A binder for this site must suit two kinds of surface at once: a helix where acidic side chains surround an exposed tryptophan, and neighboring loops that mix charged groups, nonpolar groups and exposed backbone. Any polar group it covers gives up water and needs a partner in return. The target is a polymerase beta nucleotidyltransferase domain-containing protein from an unclassified member of the Spirochaetota, and the sequence may represent a single domain.

Target: MLNYSIDFDYEKKYLEILKNIILFKCKDTNCKIFLFGSRARQKYRRDSDYDIGFENIDKKTFLKLKWDIEIEIEESIVPHSIDLINFDEADNNFKKYALKDIIVWKN

The starting binder, and first lead, has 78 residues and engages the site with two helices: NEPDYELEDMELKLERLKKFFEKIEKRRGAVKKAIEKSGEDDDYAEILKIFFEMFEEKLERLKRAIKIWAKKVEKYEQ

Backbone model:
Amino acid sequence: MLNYSIDFDYEKKYLEILKNIILFKCKDTNCKIFLFGSRARQKYRRDSDYDIGFENIDKKTFLKLKWDIEIEIEESIVPHSIDLINFDEADNNFKKYALKDIIVWKN
Amino acid sequence: NEPDYELEDMELKLERLKKFFEKIEKRRGAVKKAIEKSGEDDDYAEILKIFFEMFEEKLERLKRAIKIWAKKVEKYEQ
Repeated sequence: MLNYSIDFDYEKKYLEILKNIILFKCKDTNCKIFLFGSRARQKYRRDSDYDIGFENIDKKTFLKLKWDIEIEIEESIVPHSIDLINFDEADNNFKKYALKDIIVWKN
Repeated sequence: NEPDYELEDMELKLERLKKFFEKIEKRRGAVKKAIEKSGEDDDYAEILKIFFEMFEEKLERLKRAIKIWAKKVEKYEQ
């Protein structure tokens, strides 16, 4: 269950833009998408990266979506660096730590 | 001297675009080296050339974006 209060109004606009871009690009997939890292743990600075995790997605599809998502974010007002991580290919120790605190966007 | 979050965010955007440009530039360089090591009749080399062109296109888009955001920052500070 995810009841995080993501920071104040002006920071919320970037999260909403980012989330909308990603969910729209991935709407025809069955992959799981979630926020992880410092922002999911509520231990971040204004300029901290957004870390977005993906599960249940084949490598070829993920790379195409990553390319498309990165282009659209480049052209948006979102100023942050975005890390898009395919957890199907990630190290098990990393996954164990990272998955402790996530905010699920899509199942 | 006051915190100006709008300007801070514009400057962060410009910084991020420049860093991303450098990252893609490195990837293009690696693909170019791989092409140079390939034989002339190598089907793999043809695939690498497609990736090279994709990176070239992305670098041109990033260059334009950097120019646009640099002008936004300059205009805002006036």

All structures and effects described here are computed, and none has been confirmed by experiment.

## Round 1: D9→E

The binder's D9, in helix 1, hydrogen-bonds to the target's Y14, forms a salt bridge with R46 and touches P79. Lengthened to glutamate, it is predicted to underperform the current lead. The variant has no reliable placement, so its contacts are unknown. Since the charge is unchanged, reach may be the problem. D9 stays.

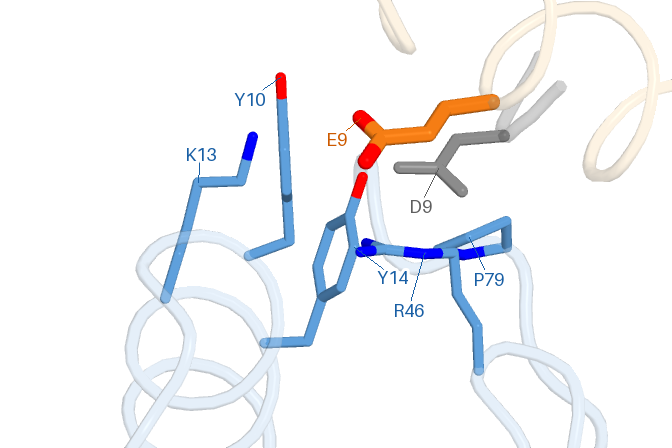
D9→E near the target's Y14, R46 and P79, with the old side chain in gray, the new one in orange and target residues in blue. Throughout, dashed lines are the polar contacts of just the one model drawn; only those that persist from model to model count as bonds in the text.

## Round 2: D9→I

The same aspartate, partner to the target's Y14 and R46, becomes isoleucine. The predicted verdict is far worse, and the complex cannot be modelled with confidence. A hydrocarbon side chain can supply neither the hydrogen bond nor the salt bridge, which probably accounts for the loss. D9 is kept.

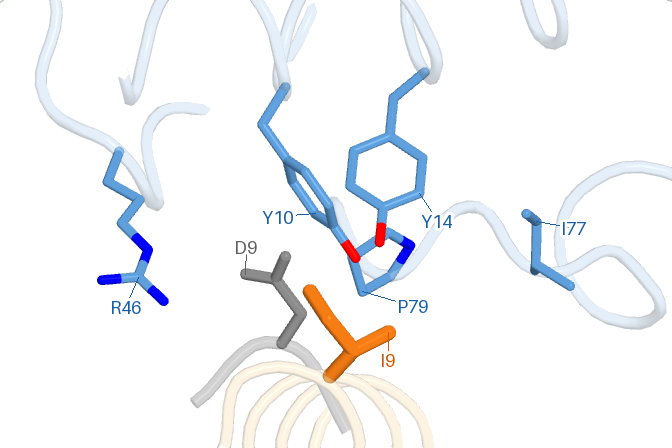
D9→I beside the target's Y14, R46 and P79.

## Round 3: R16→Q

The binder's R16, in helix 1, hydrogen-bonds to the target's loop backbone at V78, P79 and H80 and lies against H80 and S81. In the R16→Q variant, the interaction is predicted to strengthen. Glutamine retains the backbone bonds to V78 and H80 and rests on P79. Elsewhere, the binder's L12 reaches the target's H80 and its K23 pairs with E70, while its M54 and W69 lose contact. A compact, neutral amide probably serves this backbone without the cost of partly burying a charge. This variant becomes the current lead.

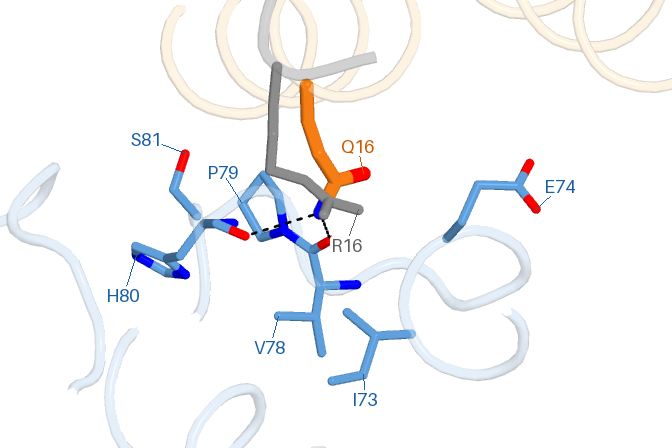
R16→Q against the target's V78, P79, H80 and S81.

## Round 4: E2→Y and K13→G

The binder's E2 lies in a loop with no lasting target contact. Its K13, in helix 1, hydrogen-bonds to the target's backbone at I73, E74, S76 and V78 and touches P79. The double mutant is predicted to underperform the current lead by a wide margin, and has no dependable structure. Glycine removes those side-chain bonds and tends to destabilize helices, making it the likelier cause, although the pair cannot be separated here. Neither is kept.

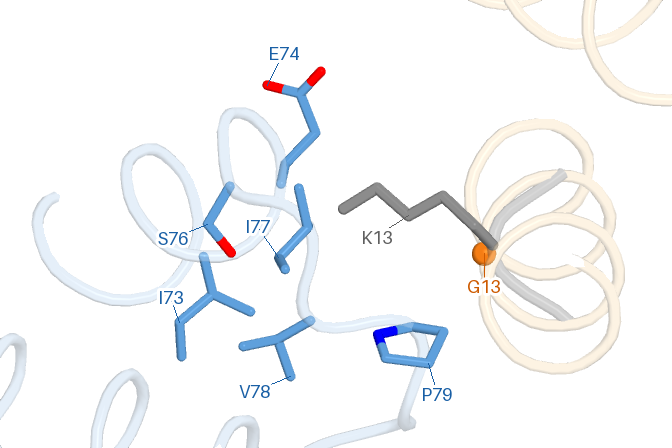
K13→G, laid onto the earlier design's pose, near the target's I73, E74, S76 and V78.

## Round 5: Q16→Y

The binder's Q16, bonded to the target's backbone at V78 and H80, becomes tyrosine. The prediction is worse. The ring lies against the target's P79 and H80 and hydrogen-bonds to S81, but both backbone bonds disappear. The binder shifts, and its Y5 and E8 leave the target's R46. The ring seems too bulky for the position the amide occupies, so Q16 remains.

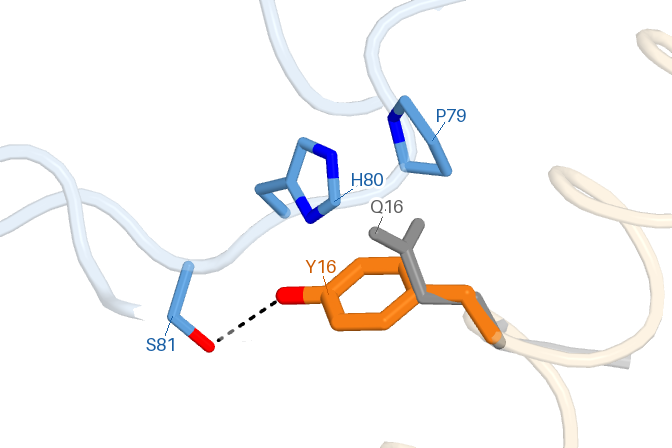
Q16→Y near the target's P79, H80 and S81, with the old binder laid onto the new pose.

## Round 6: Y5→F

The binder's Y5, early in helix 1, rests against the target's Y10 and R46. In the Y5→F variant, the predicted interaction is essentially preserved. Phenylalanine keeps the contact with R46 but loses Y10, suggesting that the hydroxyl contributes little. The current lead retains Y5.

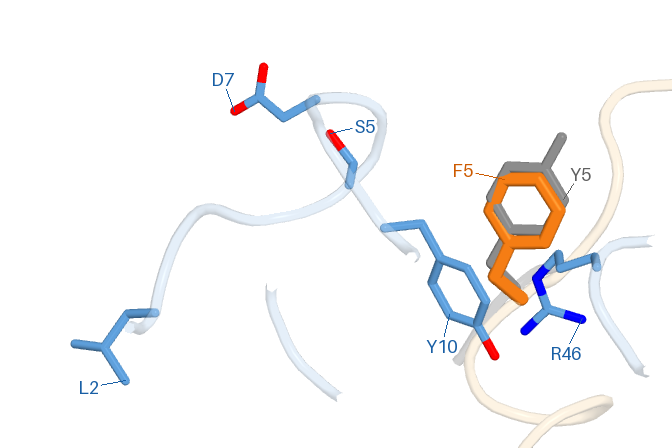
Y5→F beside the target's Y10 and R46.

## Round 7: D9→E with Q16 present

The binder's D9 still engages the target's Y14 and R46, and glutamate is now tested in the Q16 background. It is predicted to underperform the current lead. Here its contacts can be read: E9 keeps the hydrogen bond and the salt bridge and also touches the target's Y10. These contacts do not explain the loss, though the longer chain may hold them in a less favorable geometry. D9 stays.

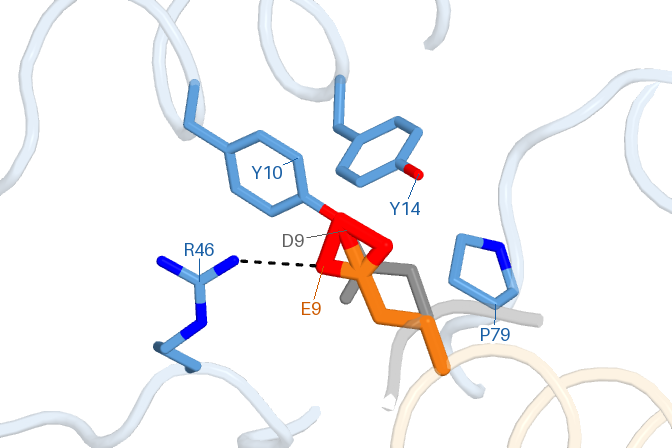
D9→E among the target's Y10, Y14, R46 and P79.

## Round 8: Y5→L and L12→E

The binder's Y5 touches the target's Y10 and R46, while its L12, also in helix 1, lies against D47, P79 and H80. The forecast for the pair is far worse, with no trustworthy binding arrangement. Glutamate would put a negative charge beside the target's D47 and remove nonpolar cover from P79. That is a plausible cause, but Y5→L may share the responsibility. Both are discarded.

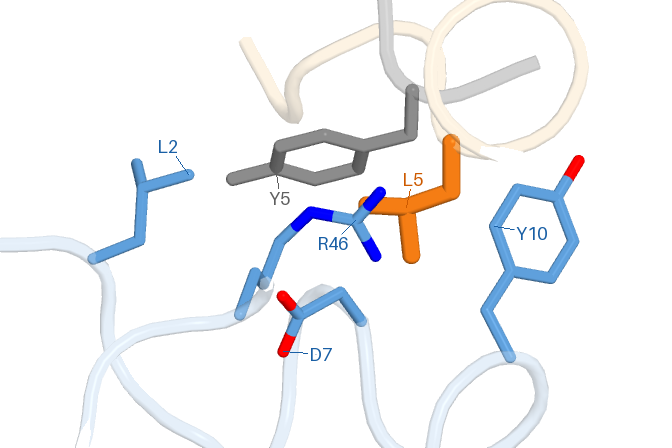
Y5→L, laid onto the earlier design's pose, near the target's Y10 and R46.

## Round 9: K58→V

The binder's K58, in helix 2, forms salt bridges with the target's E74 and E75. In the K58→V variant, the modelled interaction holds about steady. Valine gives up both bridges and settles against the target's W67 and I71. Nonpolar contact apparently makes up for the lost charge pairing. The current lead keeps K58.

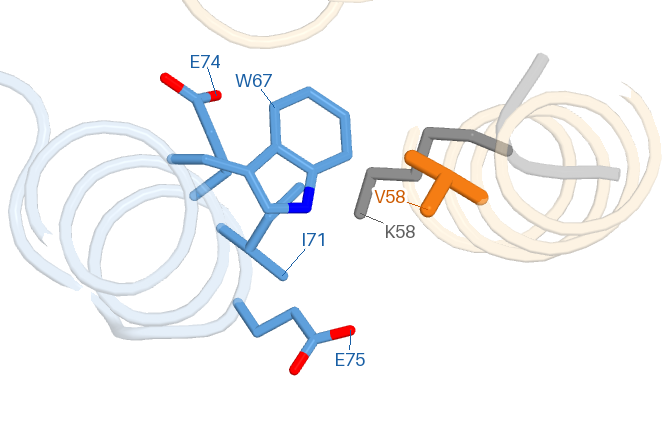
K58→V among the target's W67, I71, E74 and E75.

## Round 10: Y5→Q and D9→W

These mutations replace the binder's Y5, which touches the target's Y10 and R46, and its D9, which bonds to Y14 and R46. Together they are predicted to fall far below the current lead. Q5 meets the target's D7 and Y10, and W9 spreads across Y10, E11, Y14, R46, P79 and H80, but the hydrogen bond and salt bridge at position 9 are gone. Broader contact probably cannot replace those specific bonds, although Q5 may also contribute to the loss. Neither is carried forward.

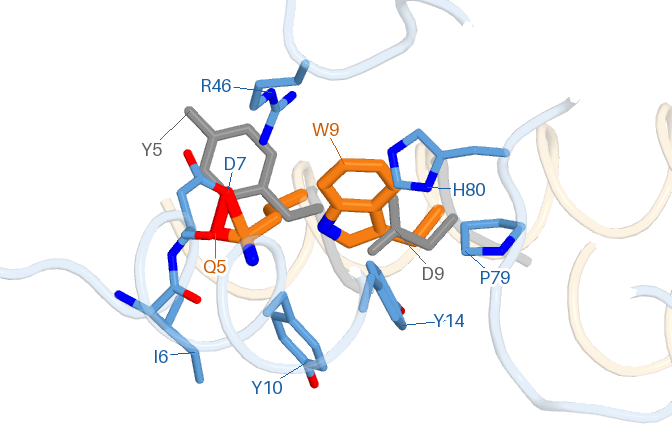
Y5→Q and D9→W near the target's D7, Y10, Y14, R46, P79 and H80.

## Round 11: R27→K

The binder's R27, in helix 1, leans on the target's W67 and is exchanged for lysine. The prediction shows no real difference. K27 makes no persistent target contact, so the arginine's contact with the ring appears dispensable. R27 remains.

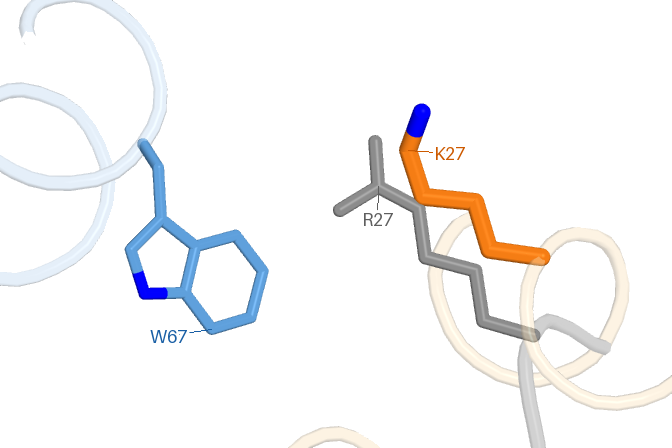
R27→K near the target's W67.

## Round 12: R27→V

The same arginine beside the target's W67 becomes valine, losing both length and charge. In this variant, the interaction is expected to be preserved. Valine also makes no steady contact, which suggests that position 27 is peripheral. The current lead is unchanged.

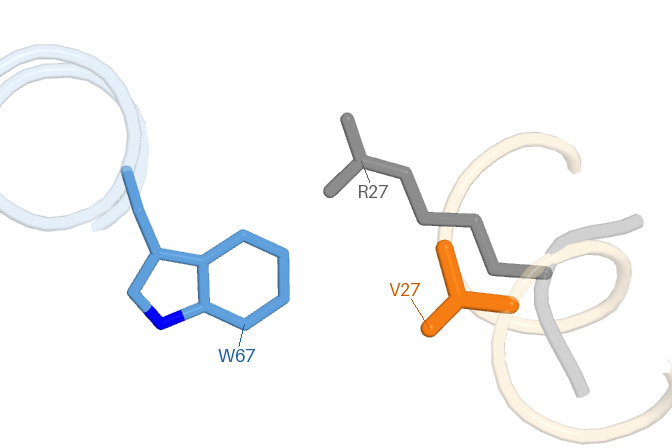
R27→V near the target's W67.

## Round 13: E15→R and M54→K

Neither the binder's E15, in helix 1, nor its M54, in helix 2, holds a steady target contact in the current lead. The double mutant is predicted to outperform it. R15 forms a salt bridge with the target's D47 and hydrogen-bonds to that residue's backbone, while K54 only grazes W67. The binder's Y5 also moves from the target's Y10 and R46 to I77. Reversing a charge near D47 is an attractive explanation, but this round cannot divide the credit. Both mutations enter the current lead.

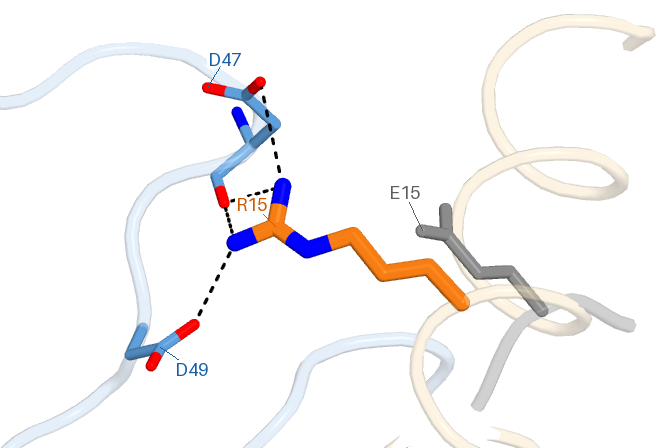
E15→R near the target's D47 and D49.

## Round 14: K13→E

The binder's K13 now hydrogen-bonds to the backbone of the target's E74 and touches P79. With glutamate in its place, the predicted result is far worse, and no reliable complex emerges. Backbone carbonyls at the end of a helix favor a positive hydrogen-bond donor, whereas a carboxylate would be repelled by them and by the nearby acids. This reading also fits the loss with K13→G in round 4. K13 stays.

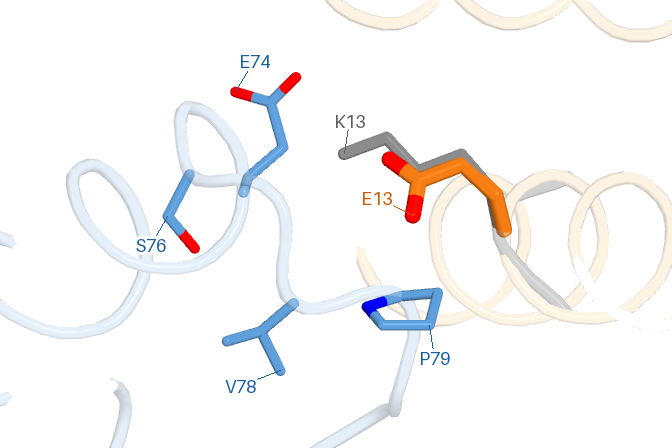
K13→E, laid onto the earlier design's pose, near the target's E74, S76, V78 and P79.

## Round 15: R15→N

The binder's R15 engages both the side chain and the backbone of the target's D47. In the R15→N variant, the interaction is predicted to weaken. Short, neutral asparagine makes no lasting contact, and the binder's Y5 returns to the target's Y10 and R46. Because K54 is present in both designs, the comparison supports a contribution from R15 itself, probably through its charge and reach. R15 is retained.

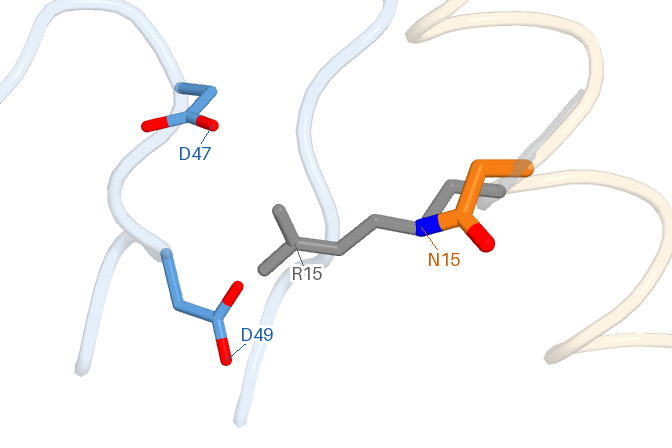
R15→N near the target's D47 and D49.

## Round 16: K58→R

The binder's K58 now lies against the target's W67 and I71 and pairs with E74 and E75. Arginine here is predicted to outperform the current lead. It keeps both nonpolar contacts and forms salt bridges with E70 and E74. The binder's Y5 shifts to the target's Y10 and R46, and its D9 gains a hydrogen bond to Y10. The broad, flat guanidinium group may span acids beside an aromatic ring better than lysine does. R58 joins the current lead.

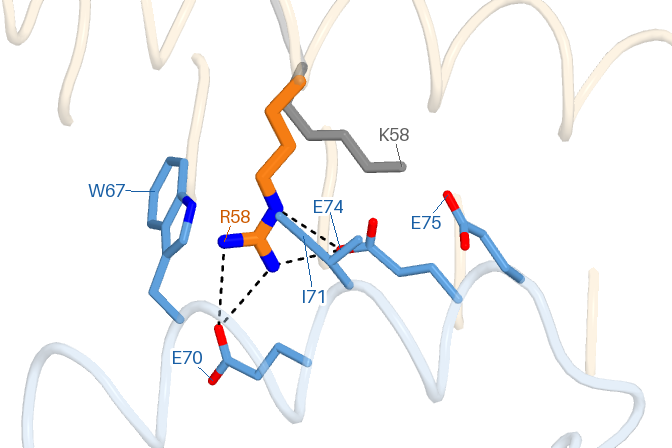
K58→R among the target's W67, E70, I71, E74 and E75.

## Round 17: Y5→N

The binder's Y5, against the target's Y10 and R46, becomes asparagine. The computed verdict is little or no difference. Like phenylalanine earlier, N5 keeps only the R46 contact, so an aromatic ring seems unnecessary here. Y5 stays.

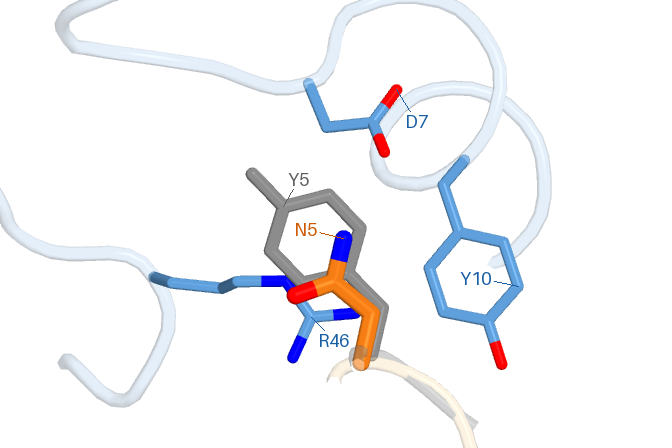
Y5→N near the target's D7, Y10 and R46.

## What the target asks of a binder

The best design carries E15→R, R16→Q, M54→K and K58→R. It is predicted to bind far better than the starting design, with a confidently modelled interface.

Final binder: NEPDYELEDMELKLRQLKKFFEKIEKRRGAVKKAIEKSGEDDDYAEILKIFFEKFEERLERLKRAIKIWAKKVEKYEQ

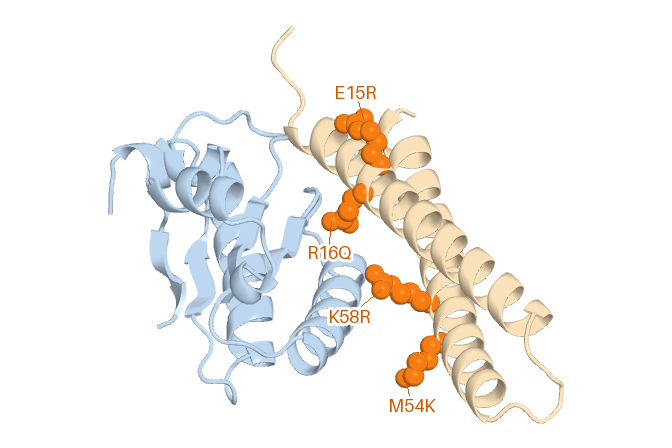
The final complex, with the target in pale blue, the binder in pale orange and side chains that differ from the start as orange spheres.

The predictions favor precisely placed polar groups along the binder's helix 1. Position 9 calls for a short acid to meet the target's Y14 and R46, position 13 for lysine to bond to the backbone from I73 to V78, and position 16 for a neutral amide facing the backbone of V78 and H80. Arginine is favored at position 15, near the target's D47, although that salt bridge does not persist in the final model. Leucine at position 12 covers the target's P79 and is worth keeping, though it is tested only in a double mutant.

On helix 2, the predictions favor arginine at position 58, combining contact with the target's W67 and I71 with salt bridges to E70 and E74. The binder's L17, F20, F55, L62 and W69 add untested nonpolar contacts, and the value of its K54 is unresolved. Positions 5 and 27 tolerate the single mutations tried. The changes to avoid, on these predictions, are a longer or nonpolar side chain at 9, an acid at 13 and probably at 12, and a bulky ring at 16.